# Mutations in a minibinder against a bacterial SH3 domain-containing protein

Target, an SH3 domain-containing protein from Alphaproteobacteria: MSGILRKCTMLSAAALLTLAAPASTGAYSGEVYTVCHLDPHGDNYLSLRSCGSSKCNEITRLGPGTFVLTLEPAATKGWREVMVMRSLAEMDNPTGPMGWVYGKYICYVDLTEG

Starting binder, 65 residues in three helices: QSQRLRLYENAYANFTLPILERIRETLKERLRNSGGMSEEEVAKLEHRLAFAEEAIAVKEAAAAQ

Backbone model:
């Protein structure tokens, strides 16, 4: 008899493990990253590829400082899907190509100035 | 198992309609060109497409209010 009430209490506590933080931003449309850590004396570009592997076809090459909007919250085997932006003015509707980049060469851009 | 699919659902809910429309059309194109993909890869694309279409439907319904 009392065990049912205990289970309901435990379930209520488990509900507090909410993933709510990302869903709370009304203007949130992904995160802005920029191409970084490229070797200017080597390949001074980041490949944008058709799938998440170095064996996938290269769609285009991104120079240092190119802005991208991430479409995945985390990398998969190091690769992350993005849309390329021509400038930060495109944050809400990127017009550049969509594809995968190696996530080691994109750096988070904190637009809150914090 | 497929925790990645739940992450797509959360991310798609927060994108703007133009971004979601680009995602939807890109996923449709990938599915049309899926001849070399495994069944698992195709299923992941189909799930992502469903999430994008659901997010679009929700946003279009809200805009019609």
């Amino acid at each position: 008899m009392s065990g049912i009430l205990r289970k309901c209490t435990m379930l209520s506590a488990a509900a507090l493990l909410t993933l709510a933080a990302p869903a709370s931003t009304g203007a949130y449309s992904g995160e802005v990253y920029t191409v970084c850590h490229l070797d200017p004396h080597g390949d001074n570009y980041l490949s944008l590829r058709s799938c998440g592997s170095s064996k996938c076809n290269e769609i285009t090459r991104l120079g240092p400082g190119t802005f991208v909007l991430t479409l995945e919250p985390a990398a998969t085997k190091g690769w992350r899907e993005v849309m390329v932006m021509r400038s930060l003015a495109e944050m809400d509707n990127p017009t550049g190509p969509m594809g995968w980049v190696y996530g080691k060469y994109i750096c988070y851009v904190d637009l809150t100035e914090g | 198992q497929s925790q990645r699919l739940r992450l797509y659902e959360n991310a798609y809910a927060n994108f703007t309609l133009p971004i979601l429309e680009r995602i939807r059309e890109t996923l449709k194109e990938r599915l049309r060109n899926s001849g070399g993909m495994s069944e698992e890869e195709v299923a992941k694309l189909e799930h992502r497409l469903a999430f994008a279409e659901e997010a679009i439907a929700v946003k279009e319904a809200a805009a019609a209010q």

The target site combines strand residues, including L69, E81, M83, M98 and W100, with loops around L71–P73 and D92–P94. Because the structures and binding effects here are model predictions, experiments might show something different. Each mutant is made from, and compared with, the baseline: the best design so far.

## N10->V + I19->H

Binder N10 has no stable target contact, while I19 nestles among target L69, M83, D92 and P94. The mutant is predicted to engage the target far less tightly than the baseline does. It cannot be placed reliably. Polar histidine probably suits this largely hydrophobic patch poorly, though valine may contribute.

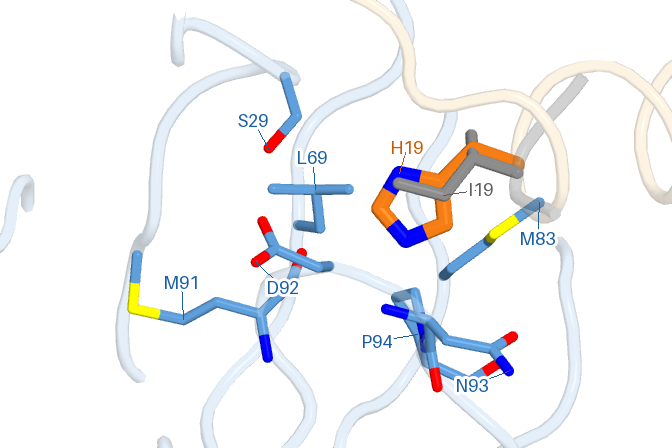
I19->H laid onto the baseline pose near target S29, L69, M83 and M91–P94, with the old side chain gray, the new one orange and target residues blue. The close-ups each come from a single predicted structure, whose polar contacts are dashed; the description keeps to bonds found in a majority of the models.

## N14->A

Binder N14, in helix 1, only grazes target Y28 and S29. Predicted affinity worsens. No dependable binding arrangement emerges, which such faint contacts do not explain.

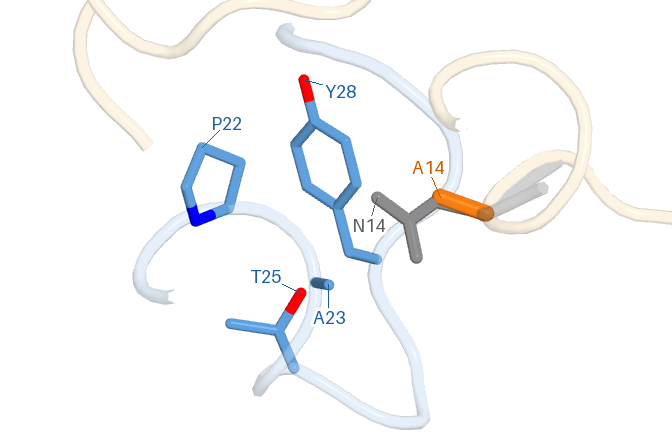
N14->A laid onto the baseline pose, with target P22, A23, T25 and Y28.

## R4->Q

Binder R4, early in helix 1, hydrogen-bonds to target T76 and the backbone of A75. Introducing glutamine is expected to raise binding, and this mutant becomes the baseline. Q4 merely brushes T76, so the contacts do not explain the gain, but arginine's hydrogen bonds appear dispensable.

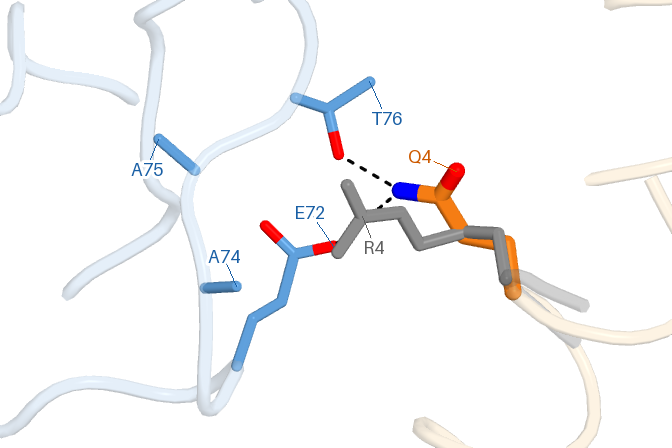
R4->Q beside target E72 and A74–T76.

## P18->N + T26->I

In binder helix 2, P18 rests against target N93 and T26 against target M98. The binder bearing both mutations is modelled to bind far less tightly than the baseline. Its placement is uncertain. Losing proline may alter the start of the helix, or the larger isoleucine may crowd M98.

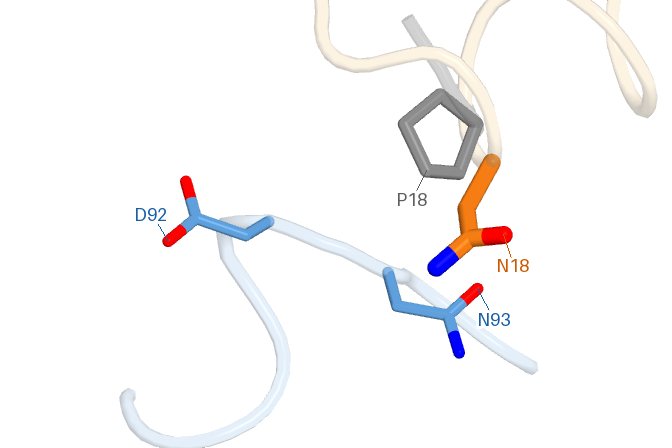
P18->N beside target D92 and N93.

## Y8->F + N10->Y

In binder helix 1, Y8 lies against target E72 and hydrogen-bonds to it, while N10 skims target G26 and Y28. Computed affinity worsens. F8 meets target E72 and P73 without the hydrogen bond, and Y10 leans on Y28. Losing the Y8 hydroxyl may cost more than the added packing returns, though neither mutation is isolated.

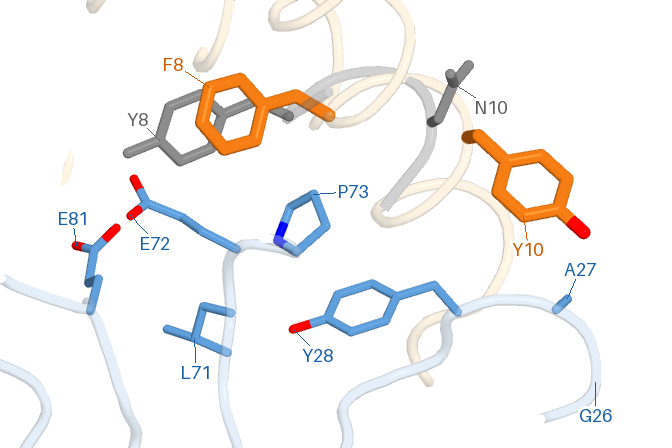
Y8->F + N10->Y with target G26–Y28, L71–P73 and E81.

## E60->R

Binder E60, in helix 3, makes no lasting target contact. Introducing arginine is predicted to leave binding about the same, and the baseline stands. R60 also stays clear of the target, probably explaining why the charge reversal is tolerated.

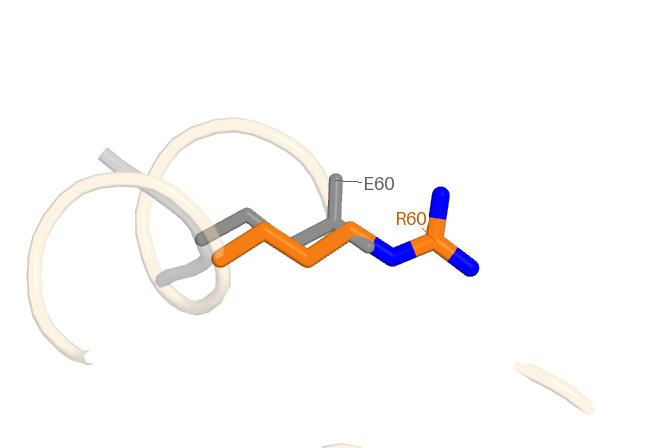
E60->R, with no target residue near enough to draw.

## T16->Y + P18->S

Binder loop residue T16 contacts target D92 and hydrogen-bonds to its backbone, while P18 meets target N93. The mutant is predicted to bind about as tightly as the baseline and is not kept. Y16 still touches D92 and S18 touches N93, but the backbone hydrogen bond now comes from S18, and binder I19 loses contact with D92. Serine may compensate for the lost threonine bond.

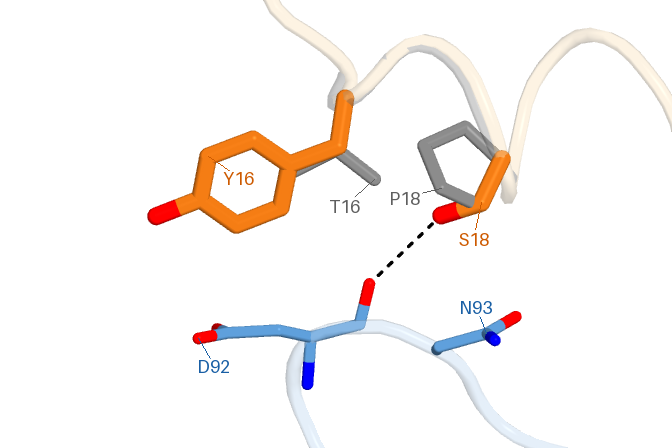
T16->Y + P18->S beside target D92 and N93.

## R22->Y + R30->V

In binder helix 2, R22 lies along target M83 and hydrogen-bonds to the backbone of P94 and G96. Binder R30 forms a salt bridge with target E81 and contacts W100. Predicted affinity falls sharply. No reliable complex emerges, plausibly because tyrosine cannot reproduce arginine's spread of hydrogen bonds and valine cannot form the salt bridge.

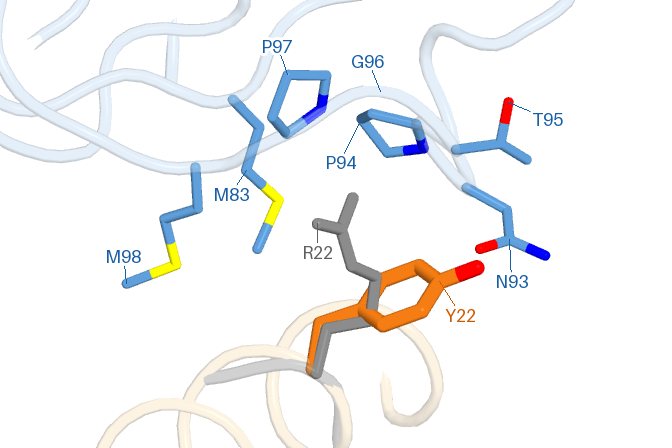
R22->Y laid onto the baseline pose, with target M83 and N93–M98.

## Y8->N + I19->D

Binder Y8 hydrogen-bonds to target E72, and I19 occupies the patch around target L69, M83 and P94. Introducing both mutations is expected to lower binding greatly. The binder's position is unresolved. Burying aspartate's charge among hydrophobic groups is probably costly, and asparagine may be too short to reach E72.

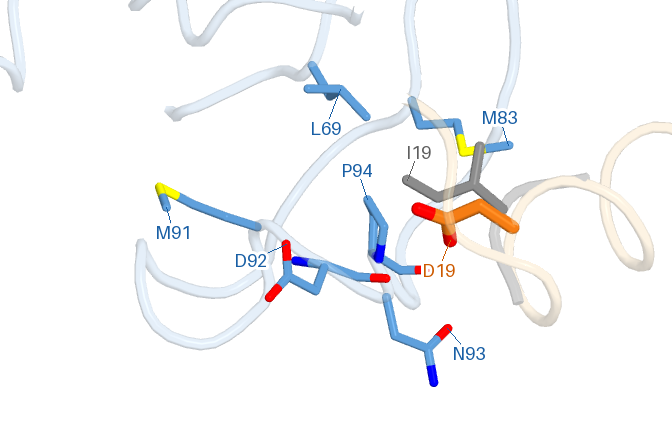
I19->D laid onto the baseline pose, with target L69, M83 and M91–P94.

## R22->A

Binder R22, which links target M83 with the backbone of P94 and G96, now changes alone. The mutant is predicted to engage the target far less tightly than the baseline does. A22 still touches M83 but loses the hydrogen bonds. Binder L7 also parts from target P73, and binder I19 from target D92, suggesting that arginine steadies the wider interface.

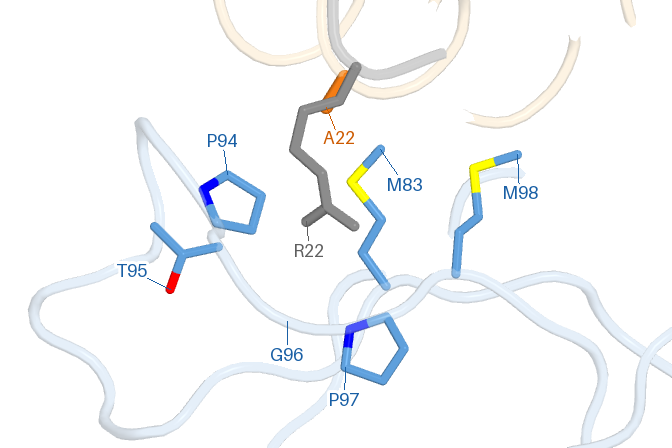
R22->A beside target M83 and P94–M98.

## P18->A + I19->M

Binder P18 contacts target N93, and its neighbor I19 contacts target L69, M83, D92 and P94. Modelled affinity worsens. A18 scarcely reaches N93, while M19 keeps the hydrophobic partners but loses D92. Flexible methionine may fit less snugly than branched isoleucine, although losing proline could also be responsible.

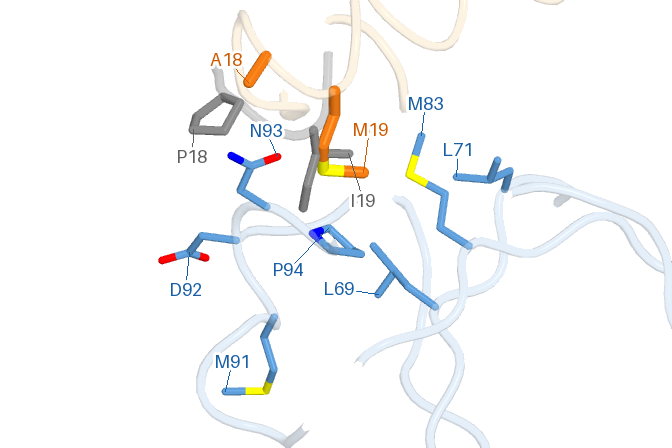
P18->A + I19->M with target L69, L71, M83 and M91–P94.

## L7->D + E9->R

In binder helix 1, L7 sits against target P73, while E9 has no consistent target partner. Introducing the pair is predicted to raise binding, and both mutations join the baseline. D7 still meets P73 and R9 gains no partner, so the contacts leave the improvement unexplained. The rearranged charges might stabilize the helix.

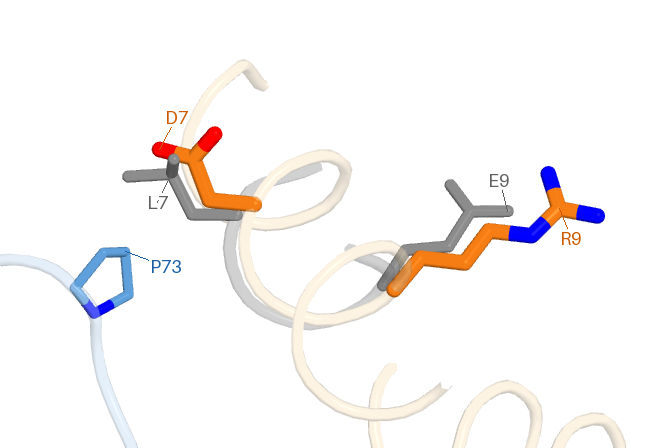
L7->D + E9->R with target P73.

## A11->L + Y12->A

In binder helix 1, A11 makes no stable target contact and Y12 only brushes target L71. The binder bearing both mutations is predicted to bind far more tightly than the baseline, which it replaces.

L11 settles against target L71, E72 and P73, and the binder shifts. Binder Y8, F15 and I23 gain contacts with target P73, L69 and L71, respectively, while binder Q4, F15 and I23 lose theirs with target T76, S29 and M98. Leucine probably fills space that alanine leaves empty, and removing the bulky tyrosine may help the helix reseat.

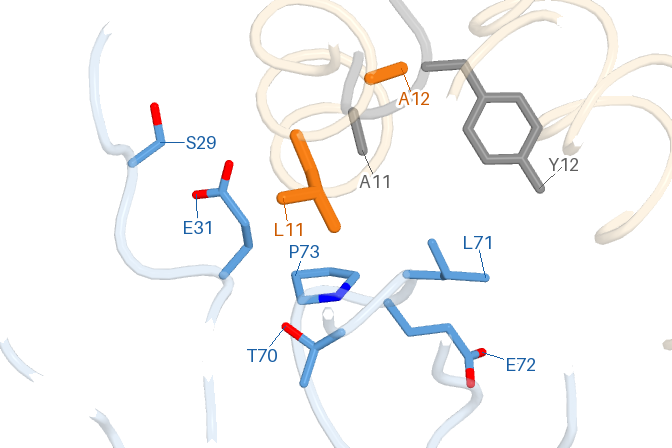
A11->L + Y12->A with target S29, E31 and T70–P73.

## L11->A + F15->Y

Binder L11 covers target L71–P73, and F15, in the following loop, lies against target L69 and L71. Predicted affinity drops steeply. A11 instead touches target Y28, while Y15 meets target G30 and hydrogen-bonds to the backbone of T70. That bond apparently cannot repay the hydrophobic packing lost at both positions.

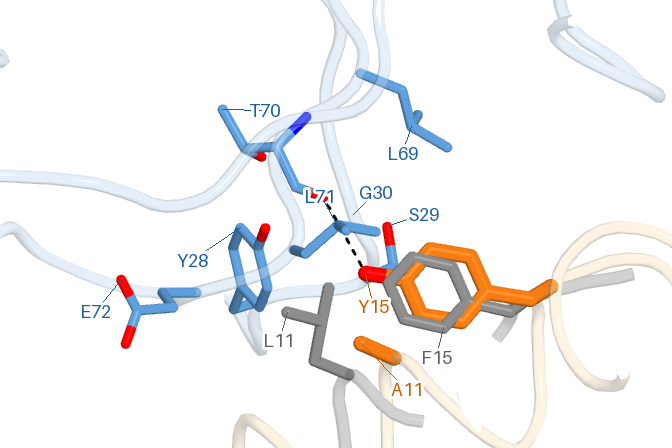
L11->A + F15->Y with target Y28–G30 and L69–E72.

## L11->F

Binder L11, seated against target L71–P73, changes alone. Introducing phenylalanine is expected to lower binding. F11 retains those partners and adds target E31 and T70. The rigid ring may fit less comfortably than leucine despite reaching more of the surface.

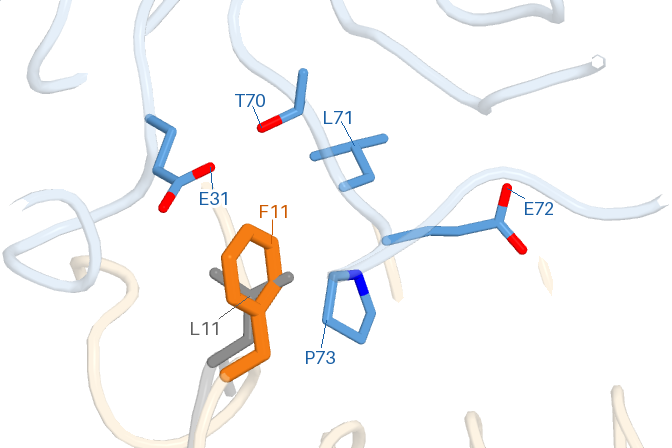
L11->F beside target E31 and T70–P73.

## L11->D + R22->A

Binder L11 contacts target L71–P73, while R22 engages target M83 and the backbone of P94 and G96. The mutant is modelled to bind far less tightly than the baseline.

The binder shifts, with D11 touching target Y28 and hydrogen-bonding to its backbone, and A22 retaining only M83. Binder D7 and Y8 leave target P73, and binder F15 trades target L69 for S29. Aspartate probably suits the leucine site poorly, but R22->A is damaging alone, so aspartate's share is unclear.

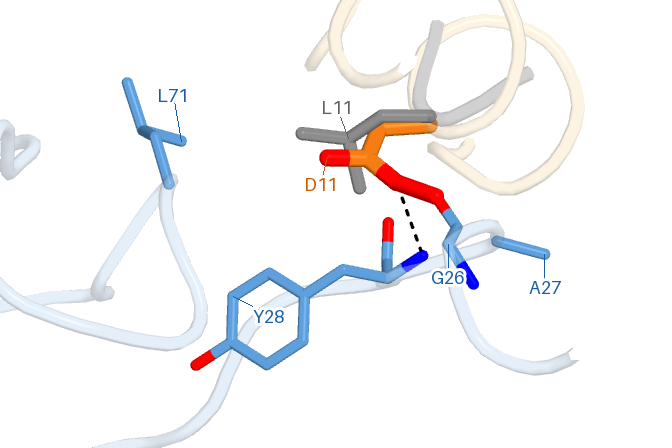
L11->D with the old binder laid onto the new pose, near target G26–Y28 and L71.

## R4->Q + L7->D + E9->R + A11->L + Y12->A

The best design overall carries these mutations and is predicted to bind far more tightly than the start, with a confidently modelled interface.

Final sequence: QSQQLRDYRNLAANFTLPILERIRETLKERLRNSGGMSEEEVAKLEHRLAFAEEAIAVKEAAAAQ

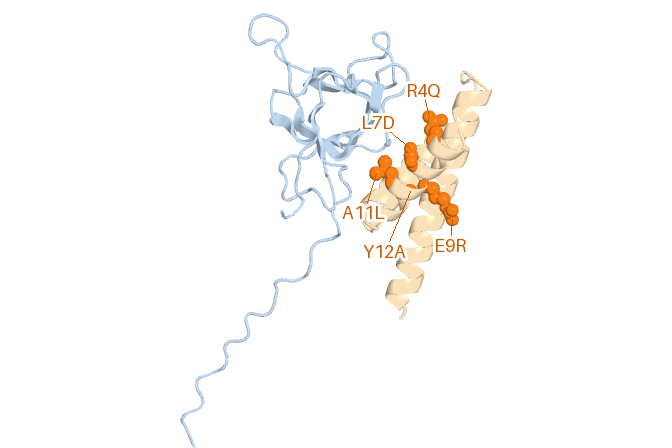
The final complex, with the target pale blue, the binder pale orange and side chains that differ from the start as orange spheres.

The predictions favor a hydrophobic center: leucine at binder position 11 against target L71–P73, phenylalanine at 15 against target L69 and L71, and isoleucine at 19 among target L69, M83 and P94. They also favor arginine at 22, hydrogen-bonding to the target backbone at P94 and G96. Single mutations support the choices at 11 and 22, whereas those at 15 and 19 rest on paired changes.

Around this center, the favored design keeps binder Y8 bonded to target E72 and a hydroxyl side chain bonded to the target D92 backbone. Binder R30 and R48 form salt bridges with target E81, as binder K44 does with target E72, though none is tested alone. The predictions argue against polar or charged residues in the hydrophobic center, a phenylalanine ring at 11, and trimming binder N14 or R22 to alanine.